# Side-chain replacements in a nanobody designed against UPF0102 protein LY60_00776

The target is UPF0102 protein LY60_00776, from Bacillota.

Target sequence: MDHKNKGYEYEKIAEKYLMENNFIVKHKNFLCRLGEIDIIAEKDGVTHFIEVKGRINTKNGYPREAVTPYKQRRIISAAKYYLMQIGRDDIFCQFDVVEIIKEENSINIVENAFWLSS

Starting nanobody, numbered sequentially like the target: QVQLQESGGGLVQAGGSLRLSCAASGTILSSKIMGWYRQAPGKERELVAGILSNGSTIYADSVKGRFTISRDNAKNTVYLQMNSLKPEDTAVYYCAVDNSEDLDSPRLDFYWGQGTQVTVSS

Modelled complex:
Amino acid sequence: MDHKNKGYEYEKIAEKYLMENNFIVKHKNFLCRLGEIDIIAEKDGVTHFIEVKGRINTKNGYPREAVTPYKQRRIISAAKYYLMQIGRDDIFCQFDVVEIIKEENSINIVENAFWLSS
Amino acid sequence: QVQLQESGGGLVQAGGSLRLSCAASGTILSSKIMGWYRQAPGKERELVAGILSNGSTIYADSVKGRFTISRDNAKNTVYLQMNSLKPEDTAVYYCAVDNSEDLDSPRLDFYWGQGTQVTVSS
């Protein structure tokens, strides 16, 4: 049983994948009073706020399940907190999901998985 | 559109106090993330104090215990109470509010005020 953050192993896999794909990882497990973001990364002038989802396989019909509306709002709030902390006027950004399926050794990024106003 | 007007700056002796105000029009401040920032000549702009959408507050280490951010929803105004001022607090102070507009914008941004000068003499 994973006694650390249950996503810890998957977050390490996601970080490696992102770095191999020319992302610059700025933060892991960005936590604030408004919410949390698994990974914050940058590529080509765009900031990616990334939720990592890991599963063993897809046998139980766990296709590309969307991040819940509650989780989306917490991620968006944490992203606004991040902008406040770095003190920039603005950032171009995306809210992405990295999906890892262990038995398939597959890693997929779903870009723009949700929006600021959702 | 959104406009932020800072006031309350000025010249004060070390150890003194000032209260900055940031009055907003064109937006409602009560549920937004807001910050007070400062910029001294030749330096990067830095966050001094923030008030979050849930009402909680954050402070730069250099001002903890001396500065207090607060919000008056009835006046649509944010304040920065600055006590025990030091010459190192000399800067232009800016207020900023998150632009939580509408649509499927691929941007996060803030609106910024014009700034108010604070000068702390020895």

Every structure and outcome here, including any effect on binding, is a computed prediction rather than a measurement.

Trial 1. F110W replaces a CDR3 phenylalanine that rests against the target's helical Leu83 and Met84 and shares a backbone hydrogen bond with its Asp89. The variant ranks worse than its parent, the starting design. Tryptophan keeps only the Met84 contact, and the nanobody's Leu108 gains target Leu83 but loses Phe49 and Ile91. The larger ring probably unseats this stretch of CDR3.

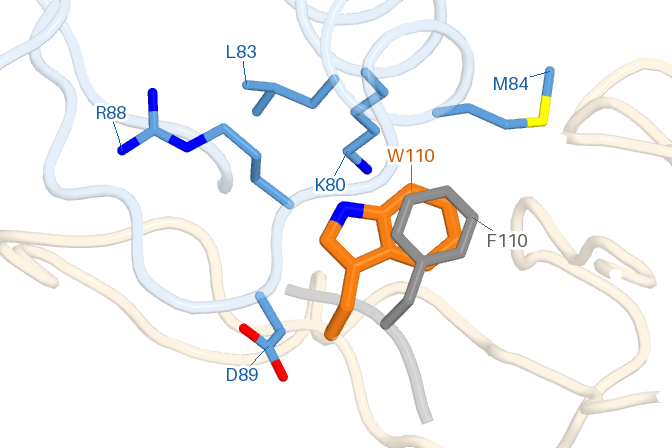
F110W near target Leu83, Met84 and Asp89, with the old side chain gray, the new one orange and target residues blue. Dashes in these pictures mark polar contacts in a single prediction; a bond that most other predictions lack is treated as absent in the text.

Trial 2. D98Y/P106Y changes CDR3 residues Asp98, which forms a salt bridge with target Lys80, and Pro106, whose backbone hydrogen bonds to target Cys93. The pair ranks far worse, and no reliable complex is predicted. Either the lost charge pairing or the loss of proline's rigidity could be responsible.

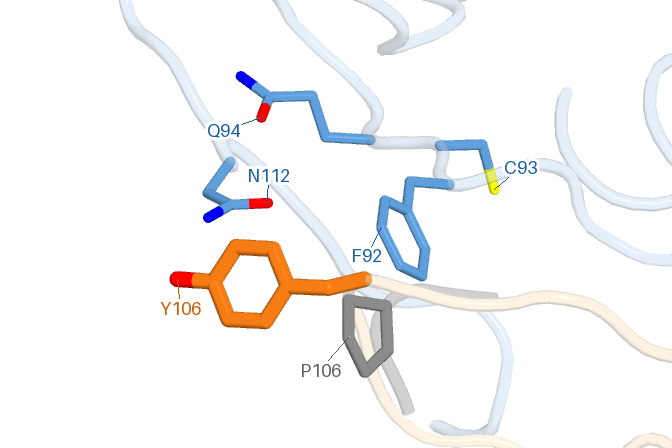
P106Y beside target Phe92, Cys93, Gln94 and Asn112.

Trial 3. T57V/D98N alters Thr57 in CDR2, whose backbone hydrogen bonds to target Arg33, along with Asp98, the partner of target Lys80. This variant also ranks far worse, and its placement is uncertain. Asparagine has aspartate's shape without its charge, so the salt bridge is a plausible cause, although the valine may contribute.

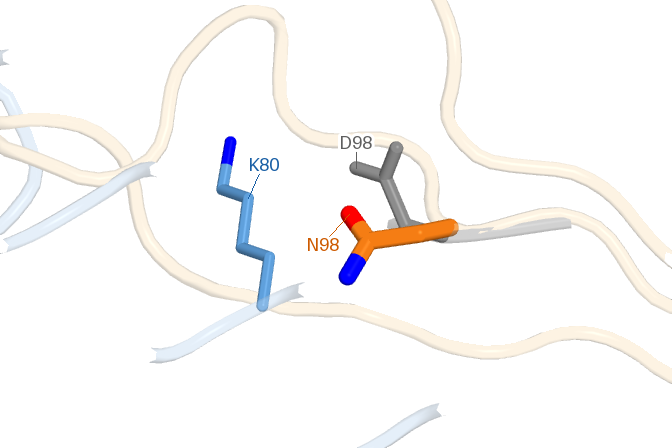
D98N near target Lys80, with the variant laid onto the parent's pose.

Trial 4. L108H replaces a CDR3 leucine nestled among the target's Phe49, Ala79, Lys80, Ile91, Cys93 and Leu116, with a backbone hydrogen bond to Ile91. It ranks far worse than the parent. The model finds no convincing arrangement, probably because a flat, polar ring suits this largely hydrophobic pocket poorly.

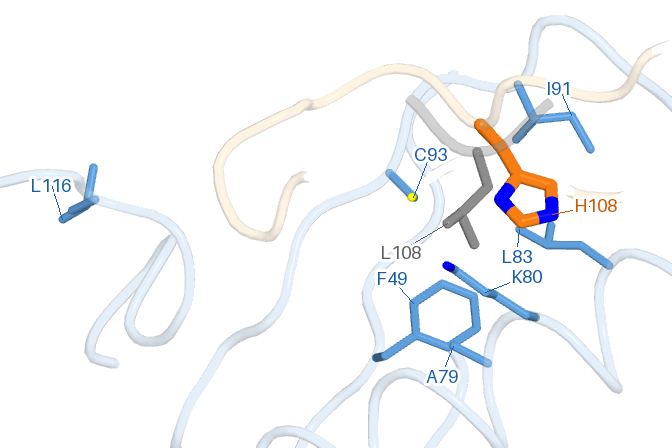
L108H among target Phe49, Ala79, Leu83, Ile91, Cys93 and Leu116.

Trial 5. D109R reverses the charge of a CDR3 aspartate lying against Asp90, on a target strand. The variant ranks better and becomes the parent. Arginine retains the contact and adds a salt bridge to Asp90. The gain likely comes from turning a repulsion between neighboring acids into an attraction.

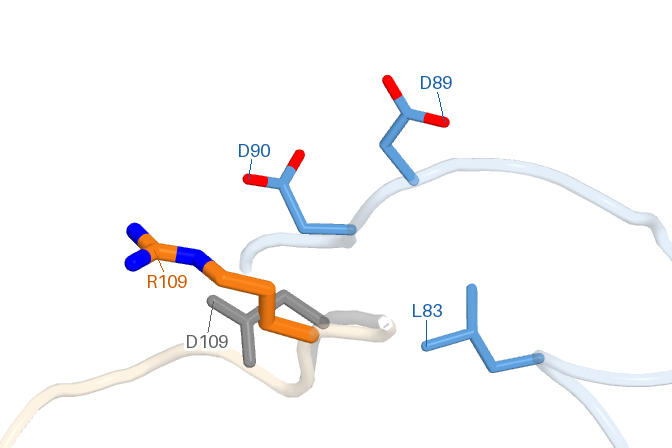
D109R near target Leu83, Asp89 and Asp90.

Trial 6. P106N replaces the CDR3 proline that pairs, backbone to backbone, with target Cys93. The result ranks worse. Asparagine preserves that hydrogen bond, but in CDR2, Leu52 loses target Arg33 and Met84, and Ile58 also loses Met84. Proline may hold CDR3 in a shape that seats the whole nanobody, though the local contacts do not explain these distant losses.

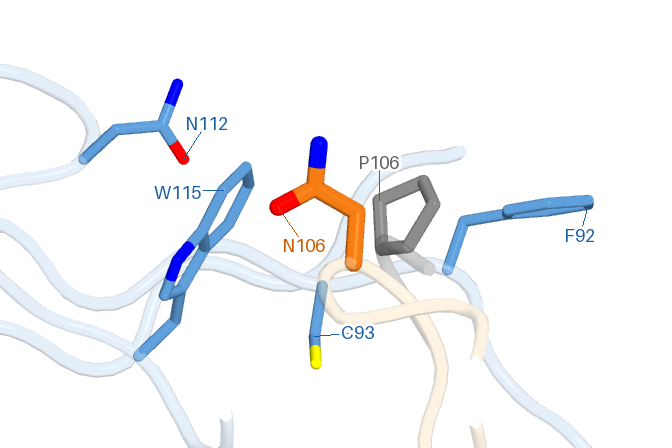
P106N beside target Phe92, Cys93, Asn112 and Trp115.

Trial 7. I33V shortens a CDR1 isoleucine that touches the target's Leu34, Lys80 and Met84. This replacement ranks worse than the parent. Valine still meets Lys80 and Met84 but no longer reaches Leu34, and the nanobody's Leu52 loses target Arg33. Removing one carbon seems to loosen the packing between the target's helix and its adjacent loop.

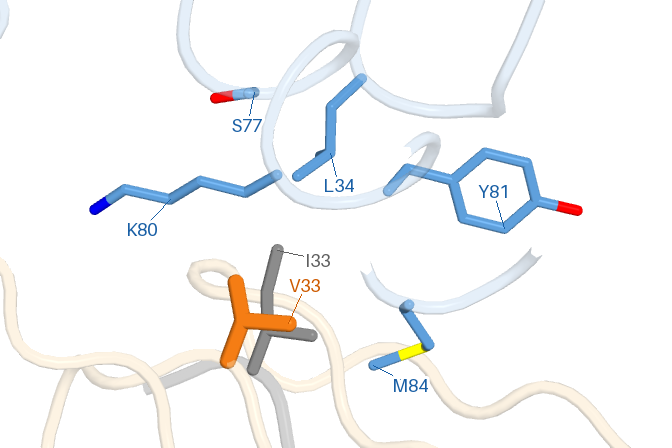
I33V near target Leu34, Lys80, Tyr81 and Met84.

Trial 8. S105G/F110L changes CDR3 residues Ser105, which only grazes target Trp115, and Phe110, which lies on target Leu83 and Met84. Together they rank better, and both pass into the new parent. Leu110 contacts target Leu83 and Gly87 and keeps the backbone bond to Asp89, while Gly105 remains peripheral. The nanobody's Asp102 gains packing on target Trp115 and a hydrogen bond to the Leu116 backbone, although Arg109 loses its salt bridge. A smaller side chain and a more flexible backbone may let CDR3 settle, but neither replacement can be credited alone.

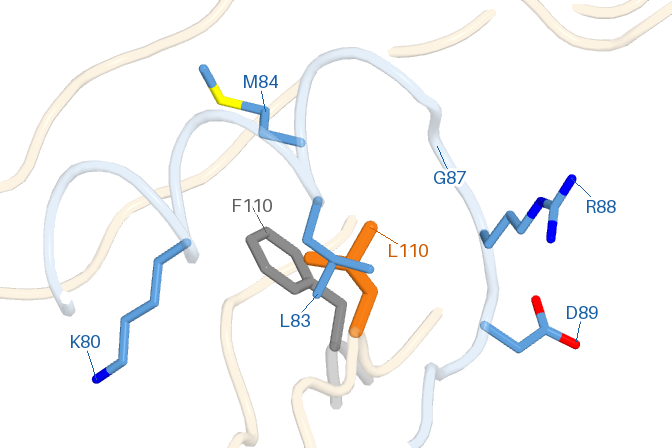
F110L near target Leu83, Met84, Gly87 and Asp89.

Trial 9. R109K substitutes another positive residue for the CDR3 arginine resting against target Asp90. Lysine ranks worse. It still touches Asp90, but the nanobody's Asp102 loses its contacts with target Trp115 and Leu116. Charge alone therefore seems insufficient, and arginine's longer, flat-ended side chain may help position the loop.

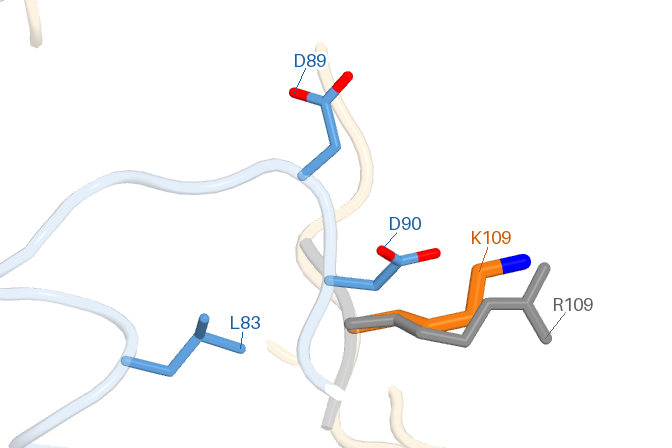
R109K near target Leu83, Asp89 and Asp90.

Trial 10. I33F/R107V replaces Ile33 in CDR1, now touching target Lys80 and Met84, and Arg107 in CDR3, which forms a salt bridge with target Asp90 and lies against Phe92. The combination ranks far worse, with no dependable model of the complex. Phenylalanine may crowd the helix, and valine cannot pair with an acid, but the two effects are not separable.

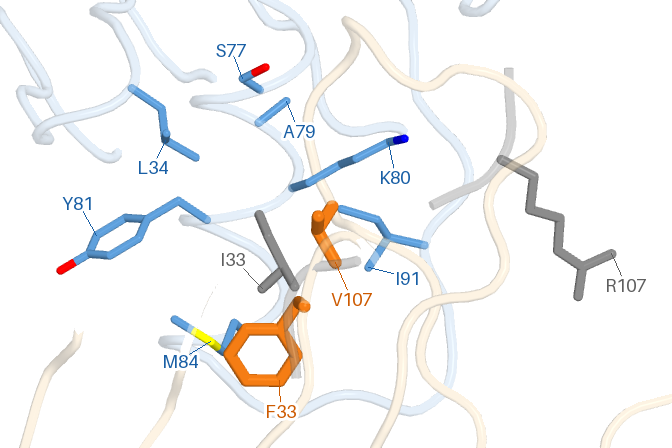
I33F/R107V laid onto the parent's pose, with target Leu34, Lys80, Met84 and Ile91.

Trial 11. P106A/L108G trims two CDR3 residues. In this parent, Pro106 contacts target Phe95, Trp115 and Leu116, while Leu108 fills the pocket formed by target Phe49, Ala79, Leu83, Ile91 and Cys93. The trimmed design ranks far worse and cannot be placed with confidence. Together the replacements probably empty the pocket and slacken the backbone that pairs with the target strand.

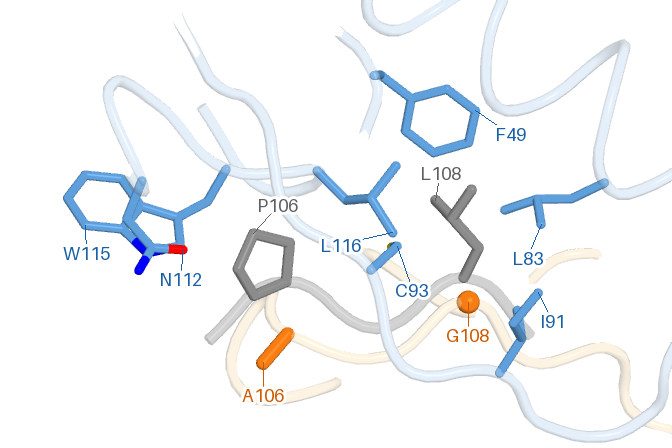
P106A/L108G near target Phe49, Ile91, Cys93, Trp115 and Leu116.

Trial 12. I33K/R107L again changes the CDR1 residue against target Lys80 and Met84 and the CDR3 partner of target Asp90. The outcome is a variant that ranks far worse, with no settled binding geometry. Lysine would bring a positive charge near Lys80, and leucine would forfeit the salt bridge. Either could account for the decline.

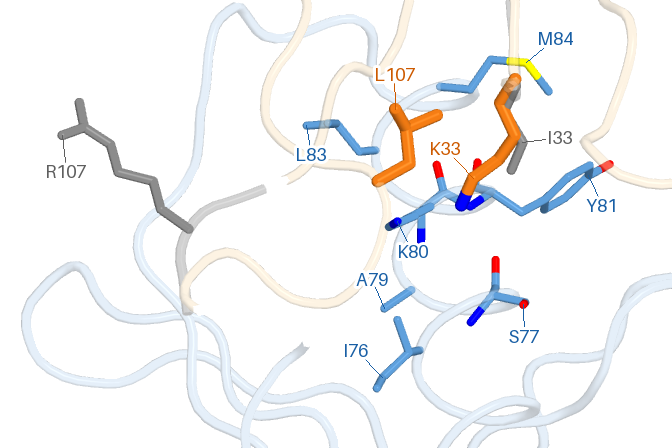
I33K/R107L laid onto the parent's pose, near target Ser77, Lys80, Tyr81 and Met84.

Trial 13. L108N exchanges the CDR3 leucine in the target's Phe49, Ile91 and Cys93 pocket for a residue of similar size. Asparagine ranks far worse and yields no trustworthy complex. As with histidine, the likely cost is burying a polar group among hydrophobic side chains.

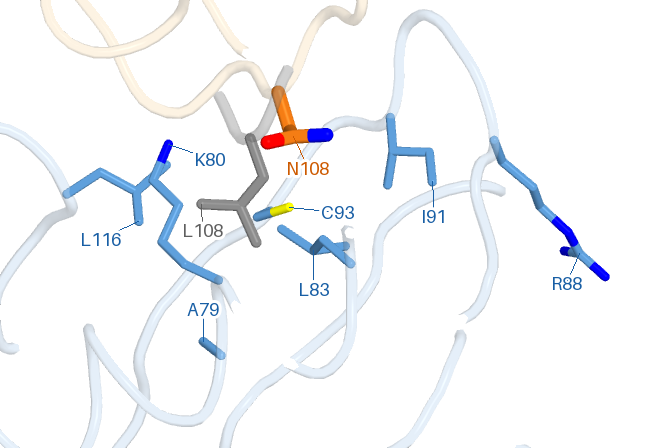
L108N among target Ala79, Leu83, Ile91, Cys93 and Leu116.

Trial 14. I33W enlarges the CDR1 side chain that meets target Lys80 and Met84. Against the parent, it ranks far worse. Tryptophan keeps both contacts and adds target Leu34, Ser77 and Tyr81. However, the nanobody's Asp98 loses its salt bridge to Lys80, and its Asp102 loses its hold on target Trp115 and the Leu116 backbone. The ring apparently gains local packing by displacing more valuable interactions.

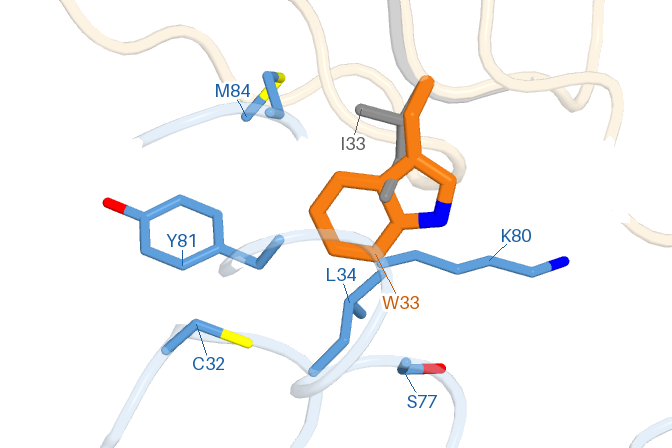
I33W near target Leu34, Ser77, Lys80, Tyr81 and Met84.

Trial 15. S56I/S100R replaces Ser56 in CDR2, which touches target Arg33, and Ser100 in CDR3, at the fringe of target Lys80, Leu83 and Leu116. This pair ranks far worse. Ile56 contacts target Leu34 instead, and Arg100 lies close to the like-charged Lys80. Packing is also lost between the nanobody's Leu52, Asn54 and Asp98 and the target's Tyr81, Leu34 and Lys80, respectively. Repulsion is a likely contributor, though Ile56 may share the blame.

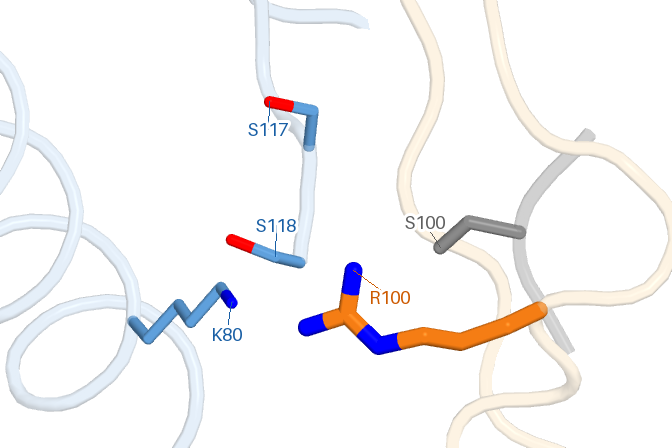
S100R near target Lys80, Ser117 and Ser118, with the parent laid onto the variant's pose.

Trial 16. S100Y/R109N changes the lightly engaged Ser100 of CDR3 together with Arg109, the neighbor of target Asp90. The variant ranks far worse. Tyr100 lies against target Trp115 and Leu116 and hydrogen bonds to Trp115, while Asn109 still touches Asp90. The nanobody's Asp102 loses both Trp115 and Leu116. Tyrosine may compete for that surface, but R109K caused the same losses, so removing arginine could also explain them.

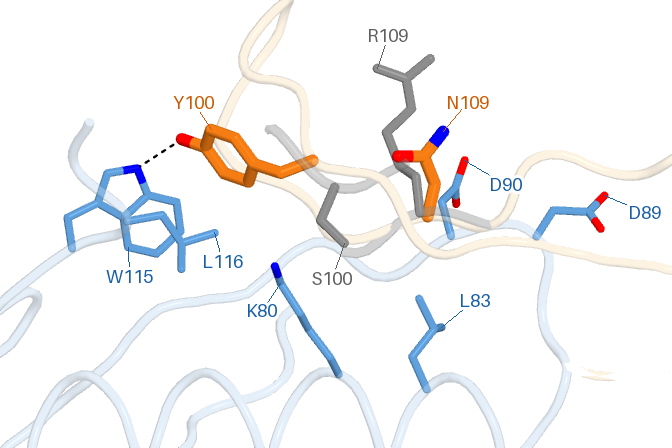
S100Y/R109N near target Lys80, Asp90, Trp115 and Leu116.

Trial 17. L108F puts a larger hydrophobic residue in place of the CDR3 leucine enclosed by target Phe49, Ala79, Leu83, Ile91 and Cys93. It ranks far worse than the parent. Phenylalanine keeps the backbone bond to Ile91, but its side chain contacts only Leu83 and Met84, suggesting that the ring does not fit the pocket. The nanobody's Arg109 regains its salt bridge to target Asp90, which evidently cannot compensate.

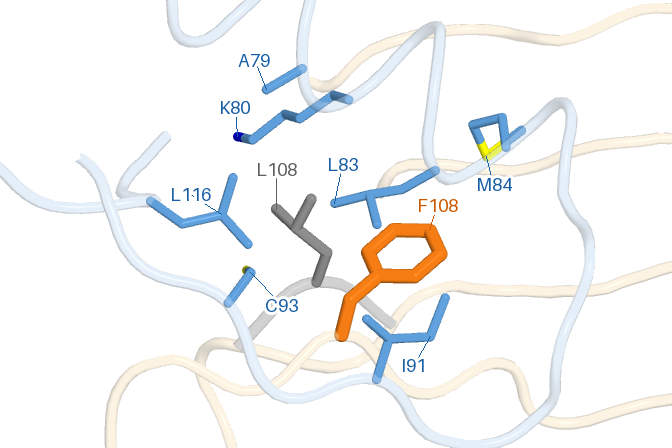
L108F near target Ala79, Leu83, Met84, Ile91 and Cys93.

Trial 18. S53F/L108F combines the same replacement of the pocket leucine with one at Ser53 in CDR2, which only brushes target Leu34. The double variant ranks far worse. Phe53 reaches target Ser77, while Phe108 again lies on Leu83 and Met84, and CDR2 loses contacts with target Leu34, Tyr81 and Met84. Since L108F alone also ranks far worse, the vacated pocket is probably explanation enough.

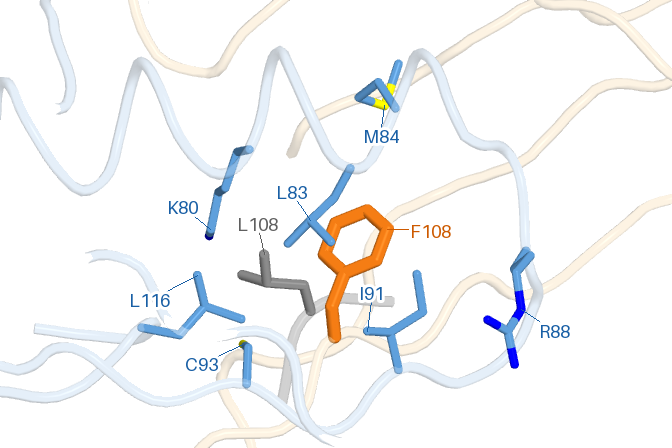
L108F near target Lys80, Leu83, Met84, Ile91 and Cys93.

The best design is the parent established in trial 8, carrying S105G/D109R/F110L. It ranks far better than the starting nanobody, and its interface is predicted with moderate confidence.

Final sequence: QVQLQESGGGLVQAGGSLRLSCAASGTILSSKIMGWYRQAPGKERELVAGILSNGSTIYADSVKGRFTISRDNAKNTVYLQMNSLKPEDTAVYYCAVDNSEDLDGPRLRLYWGQGTQVTVSS

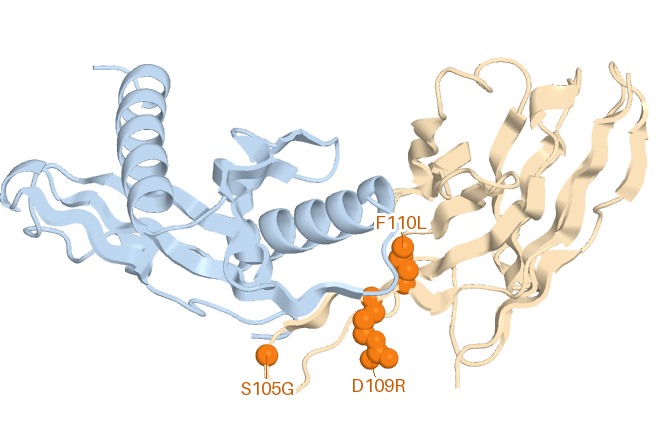
The final complex, with the target pale blue, the nanobody pale orange and the side chains that differ from the start as orange spheres.

The predictions favor a binder whose CDR3 runs along the target's strand, making backbone hydrogen bonds from positions 106, 108 and 110 to target Cys93, Ile91 and Asp89. Leu108 anchors this segment in a hydrophobic pocket, where polar and aromatic substitutes both rank far worse. Proline is preferred at 106. At 110, tryptophan is disfavored, and leucine belongs to the best design, though it is tested only alongside Gly105.

Around the target's helix, the predictions favor a medium-sized aliphatic residue at binder position 33, with isoleucine ahead of both valine and tryptophan. The binder's Leu47, Leu52 and Ile58 complete the hydrophobic cover over target Met84.

The favored charges complement the target: binder Asp98 faces Lys80, Arg45 faces Asp89, and Arg107 and Arg109 lie by Asp90. Arginine at 109 outranks both aspartate and lysine, whereas the evidence for Asp98 and Arg107 comes only from paired replacements. The predictions also favor preserving the contacts of binder Asp102 with target Trp115 and Leu116. They argue against positive charge near target Lys80, and against bulky side chains that add contacts at the expense of established ones.